Scientist: The target shows a single tryptophan, on a helix lined with charged residues. What surrounds it where the binder docks? The target is an HD superfamily hydrolase from Bacillota, and the binder is a 66-residue minibinder.
Target sequence: MKRVELLINDEFYTEYMRRNHEEELEPKFCQHDFQHHLNVARIAYILILEQNLLAYFVKESGLSGKLAGKEVIYAAGLLHDIGKWQEYRTGIDHASFGSRLAREILPRAHFNPLEIDLISRAVYEHRNIRQDMSFLGERLHRADNLSRVCRNCEYNEQCPKFKNKELTISNFEY
Starting binder sequence: MVSLDELKKMNKDQIYAETRKFSLSQATIMFDAIDEAMKTADEDEFDKLFLVKYVLMKAYLEKKRQ

Predicted starting complex, target first:
């Protein structure tokens, strides 16, 4: 995945990830580090493969092939929380702000306008849940929840998602 | 250092020309000013602030590499 390599080595991407880390030095909840982003990307891809829907996604989205489909899915996961540091500073929703940051980063990694629209929409939707979610947005949201490792988290009793039973201690599905 | 109000009136190239002169500490002060303004920005104001912030980030990262 050459375009995904360009994305994760982009100087804006790395700086935004560094700023996420700085805002989370004293976390009370799950950290949004690179490993989290990578886990979400992998789980989103696995969900699509398990459903046998990669070819459908490629065709319905007008993507050039399965490699482009894989790169789009991975880019969405790797970018989904890129705006989190900004939310800590301004209160602006990280999915909304991150969707806009994604549009500025993705051209440098050679994603085309169609691919950028798919990715930025999915990033927006991963925290803005609705009935008409895009194919990628829905799977990105599910992958985000499934990626969380609550087994040894010291903040489980304080976590709203854990208290609301949206997350569980034993998540070994991915 | 030019003010945030002045930068918001500039195009991308003008913003870059001014922000590349900033020290790392001046850039940090400007980031803080932009972030404060973003908390209450409407759509038009947000678009201007986002452009300034993005160009400032470019200039900032270039200076950090030196």
């Amino acid at each position: 995945m050459k375009r995904v390599e360009l994305l994760i080595n982009d100087e804006f991407y790395t700086e935004y990830m560094r700023r996420n880390h700085e805002e989370e030095l004293e976390p009370k909840f799950c950290q949004h580090d690179f490993q989290h982003h990578l886990n979400v990307a992998r789980i989103a891809y696995i969900l699509i493969l398990e459903q046998n829907l990669l070819a459908y996604f490629v065709k319905e989205s007008g993507l050039s092939g399965k490699l482009a489909g894989k790169e789009v899915i991975y880019a969405a996961g790797l970018l989904h929380d890129i705006g989190k540091w900004q939310e800590y500073r301004t209160g602006i929703d990280h999915a909304s702000f991150g969707s806009r940051l994604a549009r500025e980063i993705l051209p440098r990694a050679h994603f085309n306008p169609l691919e950028i629209d798919l990715i930025s929409r999915a990033v927006y939707e991963h925290r803005n849940i609705r009935q008409d979610m895009s194919f990628l947005g829905e799977r990105l949201h599910r992958a985000d929840n499934l990626s969380r490792v609550c087994r040894n988290c010291e903040y489980n009793e304080q976590c709203p998602k854990f208290k609301n039973k949206e997350l569980t201690i034993s998540n070994f599905e991915y | 250092m030019v003010s945030l109000d002045e930068l918001k009136k500039m195009n991308k190239d003008q913003i870059y020309a001014e922000t590349r002169k900033f020290s790392l500490s001046q850039a940090t002060i400007m980031f803080d000013a932009i972030d404060e303004a973003m908390k209450t920005a409407d759509e038009d104001e947000f678009d201007k602030l986002f452009l300034v912030k993005y160009v400032l980030m470019k200039a900032y990262l270039e200076k950090k590499r030196q």

Colleague: That tryptophan is the target's Trp85. Near it, Phe12, Tyr16, Phe97 and Leu101 offer nonpolar surface, while Glu11, Glu15, Arg89, Arg100 and Glu104 bring charge. The binder lays its helices 3 and 4 across them. The structures and the binding changes we discuss are all a model's predictions; none has been observed in an experiment.

Scientist: Then the starting design is our first parent. Take binder Met57, on helix 4. Is it true that methionine 57 to glutamine would leave binding to the target unaffected?

Colleague: No, predicted binding would drop sharply, so the parent stays. Met57 lies against the target's Phe12, Glu15, Tyr16, Arg19 and Trp85. With glutamine, the model finds no reliable placement, so there are no new contacts to read. A likely reason is that glutamine is too polar for a spot with so much aromatic surface.

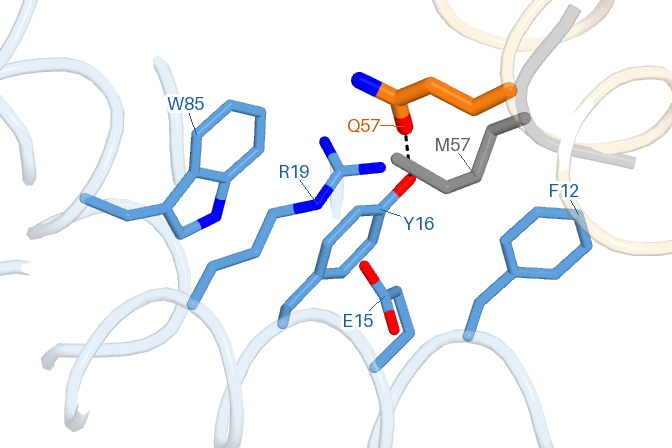
Close-up of methionine 57 to glutamine, old side chain gray and new one orange, with the target's Phe12, Glu15, Tyr16, Arg19 and Trp85 in blue. Only one of the repeated predictions is pictured each time, with dashes for its possible hydrogen bonds; a bond that most other predictions lack is treated as absent in the text.

Scientist: Now binder helix 3. Would you expect phenylalanine 31 to leucine to destabilise the binder–target complex?

Colleague: Yes, the complex is likely destabilised, and by a large margin in the model. The parent is unchanged. Phe31 only grazes the target's Arg19, and the leucine version has no trustworthy docked position. Leucine lacks the aromatic ring, but so light a contact doesn't explain so large a predicted loss.

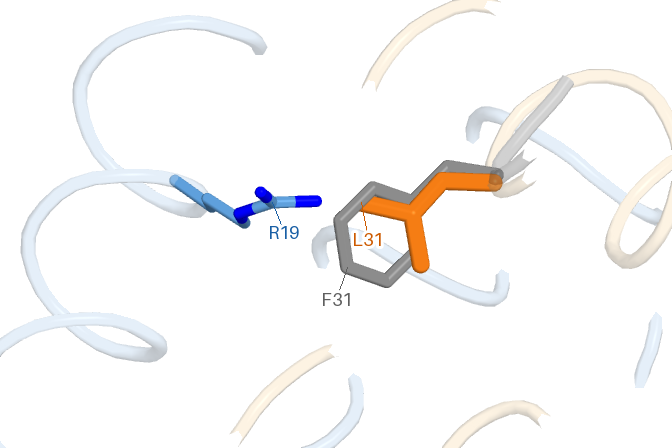
Close-up of phenylalanine 31 to leucine, the variant laid onto the earlier design's pose, with the target's Arg19 in blue.

Scientist: Back on helix 4, is the tyrosine 60 to histidine variant a stronger or weaker binder than the parent?

Colleague: Weaker, and by a lot, according to the predictions. We keep the parent. Tyr60 sits at the edge of the site, lightly touching the target's Glu15, Arg18 and Arg19. Histidine's position against the target can't be modelled dependably. Its ring is smaller and more polar, which may suit this edge less well, though the contacts don't account for the size of the drop.

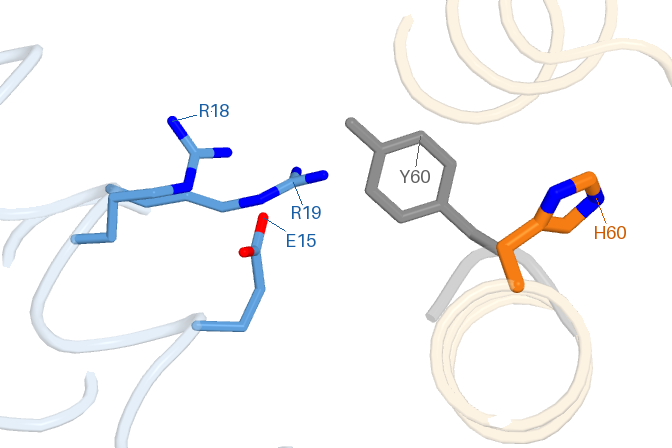
Close-up of tyrosine 60 to histidine, the variant laid onto the earlier design's pose, with the target's Glu15, Arg18 and Arg19 in blue.

Scientist: Next is a helix 3 residue that doesn't touch the target. Compared with the parent, does alanine 27 to serine improve binding?

Colleague: Yes, predicted binding improves, and this design becomes the parent. Ser27 makes no steady target contact, just like Ala27. The differences are elsewhere on the binder: Asp35 now packs against the target's Arg89 as well, Met38 reaches Thr90, and Lys53 moves from Trp85 to Gln86. Those shifts accompany the gain, but nothing shows how serine would cause them.

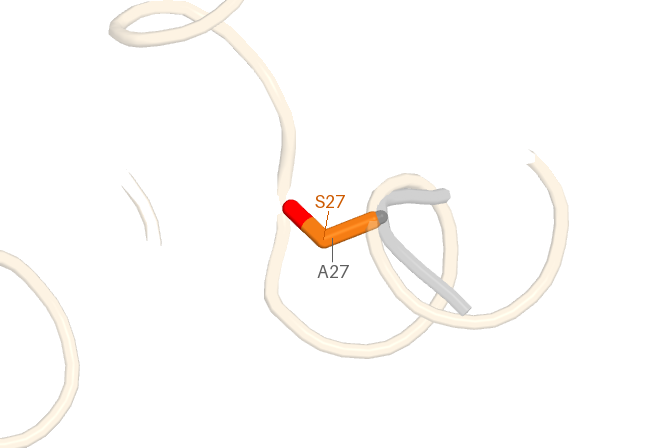
Close-up of alanine 27 to serine, old side chain gray and new one orange, with no target residue close enough to be drawn.

Scientist: With Ser27 in place, is it true that lysine 39 to glutamate would leave binding to the target unaffected?

Colleague: No, predicted binding would drop steeply, so the Ser27 design remains the parent. Lys39, on helix 3, rests against the target's Thr90. The glutamate version gives no dependable interface. The change reverses the charge and shortens the side chain, but Thr90 is uncharged, so this contact alone doesn't explain the result.

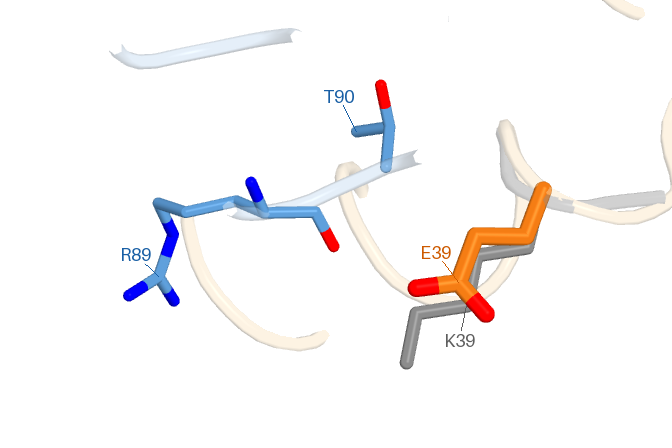
Close-up of lysine 39 to glutamate, the variant laid onto the earlier design's pose, with the target's Arg89 and Thr90 in blue.

Scientist: Leu61 is near the end of helix 4, with two target glutamates close by. Would you expect leucine 61 to lysine to destabilise the binder–target complex?

Colleague: Yes, the complex is likely strongly destabilised, on the model's reckoning. The parent holds. Leu61 packs against the target's Glu11, Phe12 and Glu15. Lysine could in principle attract the glutamates, yet the model can't settle the variant on the target. Perhaps a charged chain is a poor substitute for leucine's nonpolar packing beside Phe12.

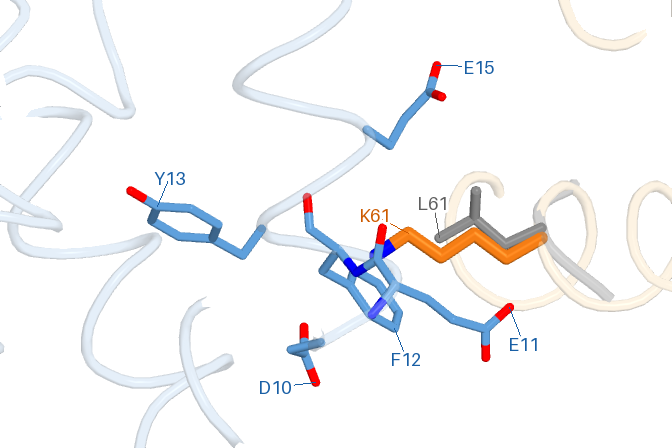
Close-up of leucine 61 to lysine, the variant laid onto the earlier design's pose, with the target's Asp10, Glu11, Phe12, Tyr13 and Glu15 in blue.

Scientist: One helical turn on, is the arginine 65 to methionine variant a stronger or weaker binder than the parent?

Colleague: Much weaker, by prediction, and the parent is kept. Arg65 forms a salt bridge with the target's Glu11 and also packs on it. Methionine has no charge to offer Glu11, which is a plausible reason for the loss. Its own contacts are unknown, since the modelled docking is unreliable.

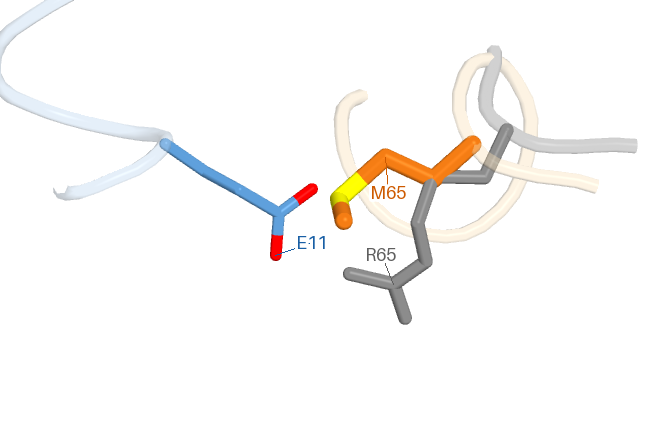
Close-up of arginine 65 to methionine, the variant laid onto the earlier design's pose, with the target's Glu11 in blue.

Scientist: Asp47 is near the start of helix 4. Compared with the parent, does aspartate 47 to leucine improve binding?

Colleague: No, predicted binding declines severely, and the parent stands. Asp47 forms a salt bridge with the target's Arg100. No dependable pose emerges with leucine there. A likely problem is that a bulky nonpolar side chain is a poor neighbor for a charged arginine.

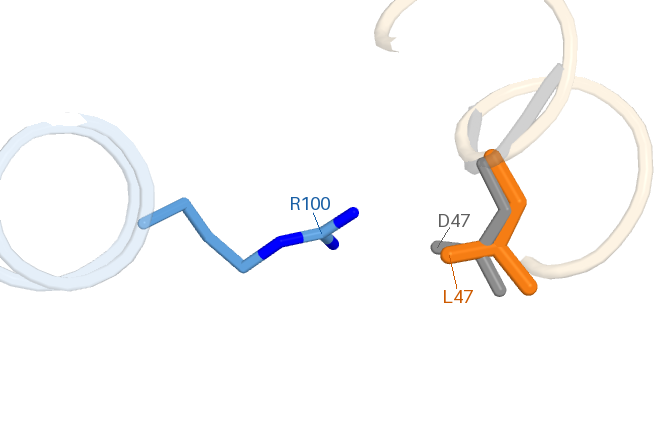
Close-up of aspartate 47 to leucine, the variant laid onto the earlier design's pose, with the target's Arg100 in blue.

Scientist: Close by on the same helix, is it true that phenylalanine 50 to glutamate would leave binding to the target unaffected?

Colleague: No, binding would drop heavily in the predictions, so we stay with the parent. Phe50 packs against the target's Phe97, Arg100, Leu101 and Glu104. The glutamate variant can't be placed with any certainty. Glutamate probably fails to replace the aromatic packing on Phe97 and Leu101, and it brings a negative charge near Glu104.

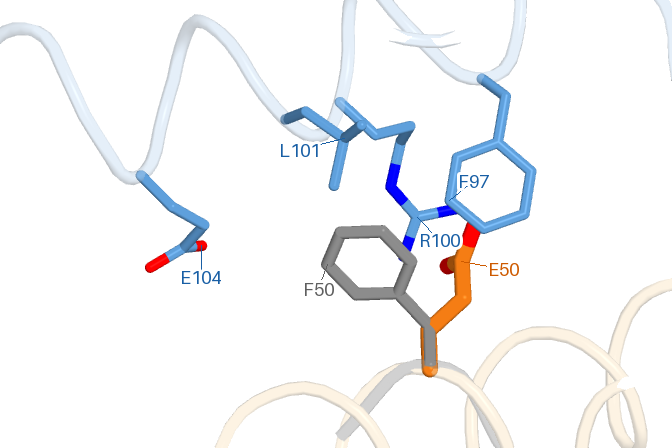
Close-up of phenylalanine 50 to glutamate, the variant laid onto the earlier design's pose, with the target's Phe97, Arg100, Leu101 and Glu104 in blue.

Scientist: Let's return to Tyr60 with a different replacement. Would you expect tyrosine 60 to lysine to destabilise the binder–target complex?

Colleague: Yes, the complex is likely destabilised, again by a wide computed margin, and the parent stays put. Tyr60 lightly touches the target's Glu15 and Arg19; Lys60 has no steady contact. Elsewhere, binder Lys12 gains a salt bridge with Glu104, and Asp35 and Met38 gain packing on Ile92. Against that, Asp32 loses its salt bridge with Arg89, and Asp35 loses its hydrogen bond to Gln86 and its packing on Arg89. Lysine's positive charge may also be unwelcome near Arg19.

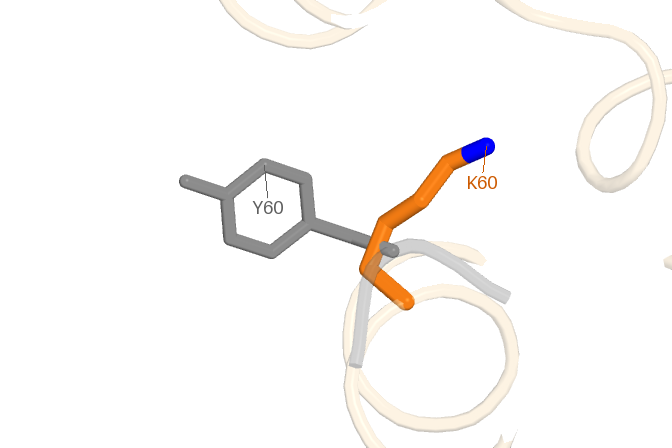
Close-up of tyrosine 60 to lysine, the old binder laid onto the new pose, with no target residue close enough to be drawn.

Scientist: Next to Ser27 on helix 3, is the threonine 28 to aspartate variant a stronger or weaker binder than the parent?

Colleague: Stronger, the model predicts, so the design with Ser27 and Asp28 is the new parent. Thr28 has no steady target contact, whereas Asp28 comes just within reach of the target's Arg19. Attraction between opposite charges may help, although the contact is slight.

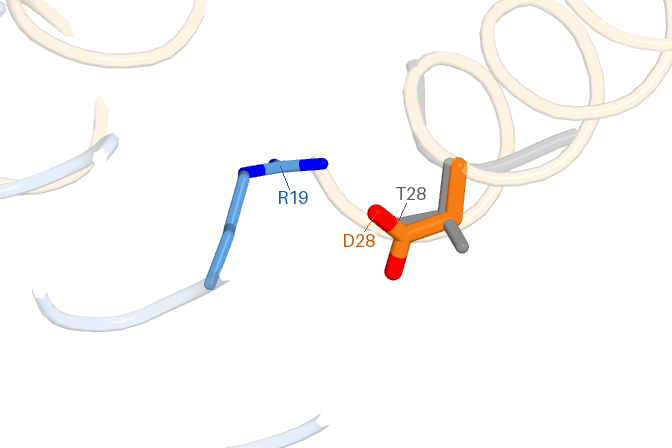
Close-up of threonine 28 to aspartate, old side chain gray and new one orange, with the target's Arg19 in blue.

Scientist: Lys53 is in the middle of helix 4, by the target's Gln86. Compared with the parent, does lysine 53 to glutamine improve binding?

Colleague: Yes, predicted binding improves, and this version becomes the parent. Lys53 both packs on Gln86 and hydrogen-bonds to it; Gln53 keeps the hydrogen bond. Around it, Met38 leaves Thr90 and Phe97 for Ile92, and Asp32 loses its salt bridge with Arg89. Glutamine may suit an uncharged partner such as Gln86, but with more contacts lost than gained, the list doesn't really explain the improvement.

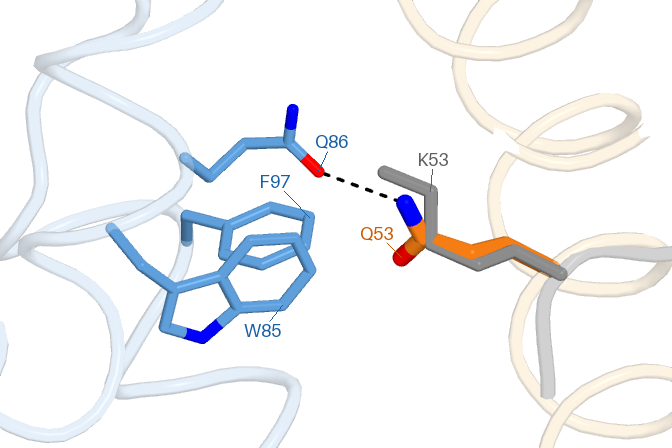
Close-up of lysine 53 to glutamine, old side chain gray and new one orange, with the target's Trp85, Gln86 and Phe97 in blue.

Scientist: Since Met38 has moved, is it true that methionine 38 to serine would leave binding to the target unaffected?

Colleague: No, binding would drop, by the model's estimate, and the parent is retained. Met38, on helix 3, packs on the target's Ile92. Ser38 makes only faint contact with Ile92 and Thr90. Serine is probably too small and polar to cover the nonpolar isoleucine as methionine does.

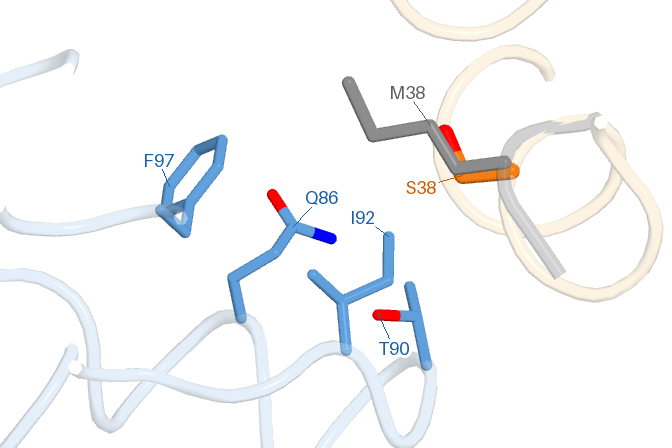
Close-up of methionine 38 to serine, old side chain gray and new one orange, with the target's Gln86, Thr90, Ile92 and Phe97 in blue.

Scientist: Phe31 could also keep its ring and gain a hydroxyl. Would you expect phenylalanine 31 to tyrosine to destabilise the binder–target complex?

Colleague: Yes, the complex is likely destabilised, as modelled, so the parent carries on. Oddly, Tyr31 packs on the target's Arg19, where Phe31 only brushes it. The extra contact brings no predicted benefit, and the contacts don't say why.

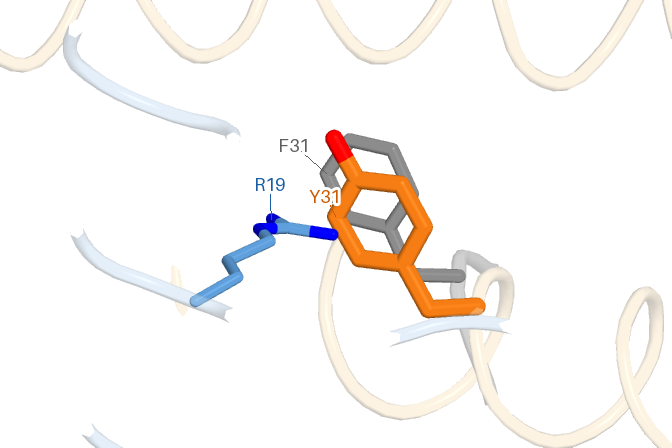
Close-up of phenylalanine 31 to tyrosine, old side chain gray and new one orange, with the target's Arg19 in blue.

Scientist: And Leu61 again: is the leucine 61 to histidine variant a stronger or weaker binder than the parent?

Colleague: Far weaker, in the predictions, and the parent is kept. Leu61 packs on the target's Glu11, Phe12 and Glu15, but His61 holds only Glu15. Binder Lys64 also moves away from Arg18, which ought to ease a clash of like charges, yet the outcome is still poor. Losing nonpolar contact with Phe12 is a plausible cause.

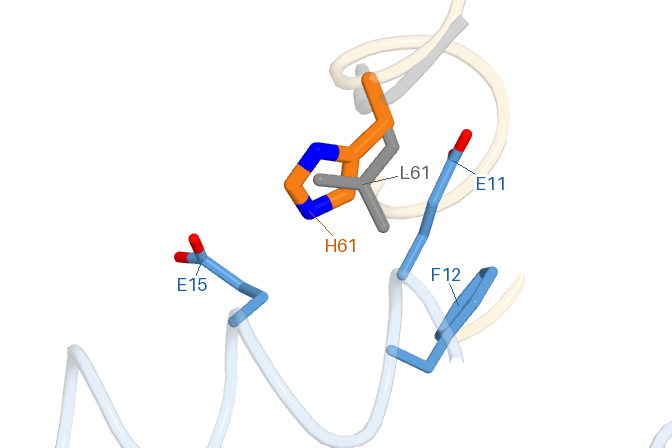
Close-up of leucine 61 to histidine, old side chain gray and new one orange, with the target's Glu11, Phe12 and Glu15 in blue.

Scientist: Lys64 itself is next. Compared with the parent, does lysine 64 to arginine improve binding?

Colleague: No, predicted binding is on a par, and the parent stays as it is. Lys64 sits uncomfortably near the target's Arg18. Arg64 remains near it but adds a salt bridge with Glu15. The positive charge is kept, so attraction to Glu15 and repulsion from Arg18 may roughly cancel.

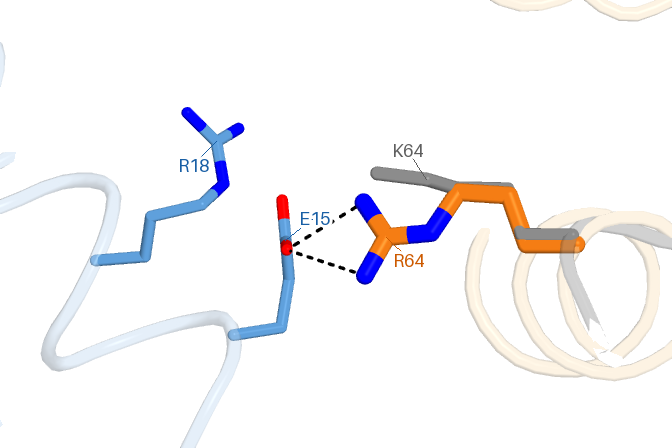
Close-up of lysine 64 to arginine, old side chain gray and new one orange, with the target's Glu15 and Arg18 in blue.

Scientist: At position 47, a small polar residue is another option. Is it true that aspartate 47 to serine would leave binding to the target unaffected?

Colleague: Yes, essentially unaffected, the model suggests, so the parent isn't replaced. The salt bridge between Asp47 and the target's Arg100 disappears, and Ser47 only skims that arginine. The salt bridge therefore seems to add little here. Serine, small and polar, is probably easier to accommodate beside Arg100 than leucine.

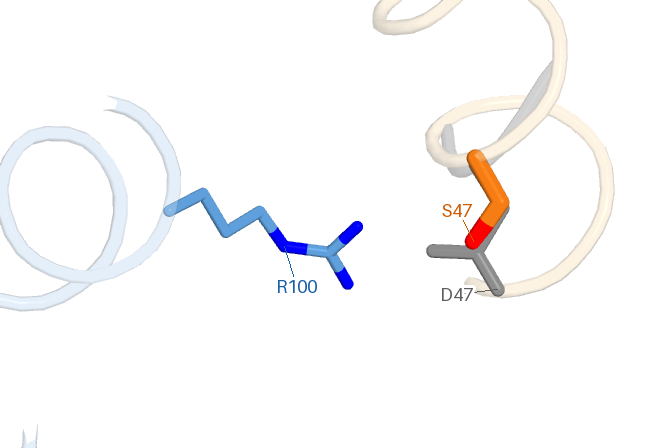
Close-up of aspartate 47 to serine, old side chain gray and new one orange, with the target's Arg100 in blue.

Scientist: Finally, Met57 with a shorter nonpolar replacement. Would you expect methionine 57 to valine to destabilise the binder–target complex?

Colleague: No, complex stability likely stays the same, on the model's evidence, and the parent is unchanged. Met57 packs on the target's Phe12 and Glu15; Val57 keeps Phe12 and trades Glu15 for Tyr16. Both side chains are nonpolar, which probably matters more here than their exact shape.

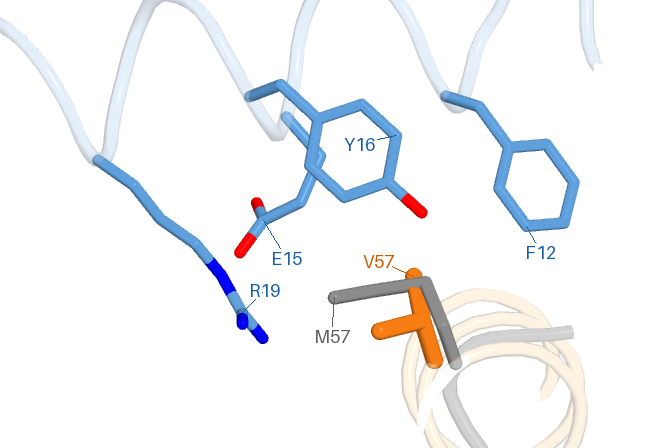
Close-up of methionine 57 to valine, old side chain gray and new one orange, with the target's Phe12, Glu15, Tyr16 and Arg19 in blue.

Scientist: So which design is best overall, and what does this target want from a binder?

Colleague: The best is the parent we end with, which carries Ser27, Asp28 and Gln53. It is predicted to bind far better than the starting design.
Final binder sequence: MVSLDELKKMNKDQIYAETRKFSLSQSDIMFDAIDEAMKTADEDEFDKLFLVQYVLMKAYLEKKRQ

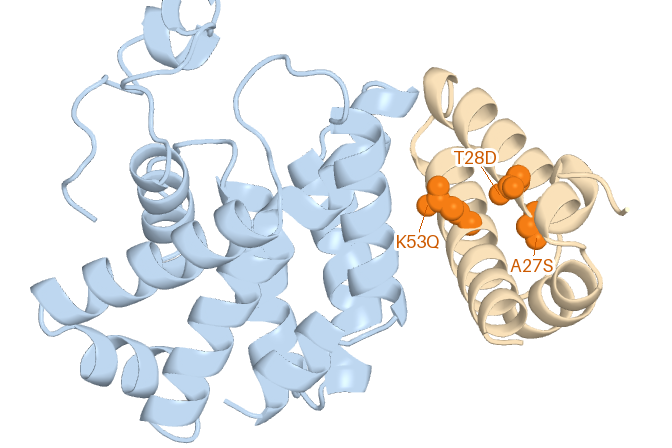
The whole final complex, target pale blue and binder pale orange, with the side chains that differ from the start as orange spheres.

Colleague: The predictions favor a nonpolar strip along helix 4. Phe50 covers Phe97 and Leu101, and Leu61 covers Phe12; charged or polar replacements there cost a great deal. Position 57 takes methionine or valine equally well, but not glutamine. On helix 3, Met38 does better than serine against Ile92.

Around that strip, charge and polarity need matching. Arg65 is favored opposite Glu11, and lysine or arginine serves at 64. Position 47 tolerates aspartate or serine near Arg100 but not leucine, although those two were compared against different parents. Gln53 is preferred to lysine beside Gln86, and Asp28 to threonine near Arg19.

Some preferences have no clear explanation. Phe31, Tyr60 and Lys39 are best left alone, as every replacement tried there is predicted to weaken binding, and Ser27 helps without touching the target. The main things to avoid are polar or charged groups against Phe12 and Phe97, and a greasy side chain beside Arg100.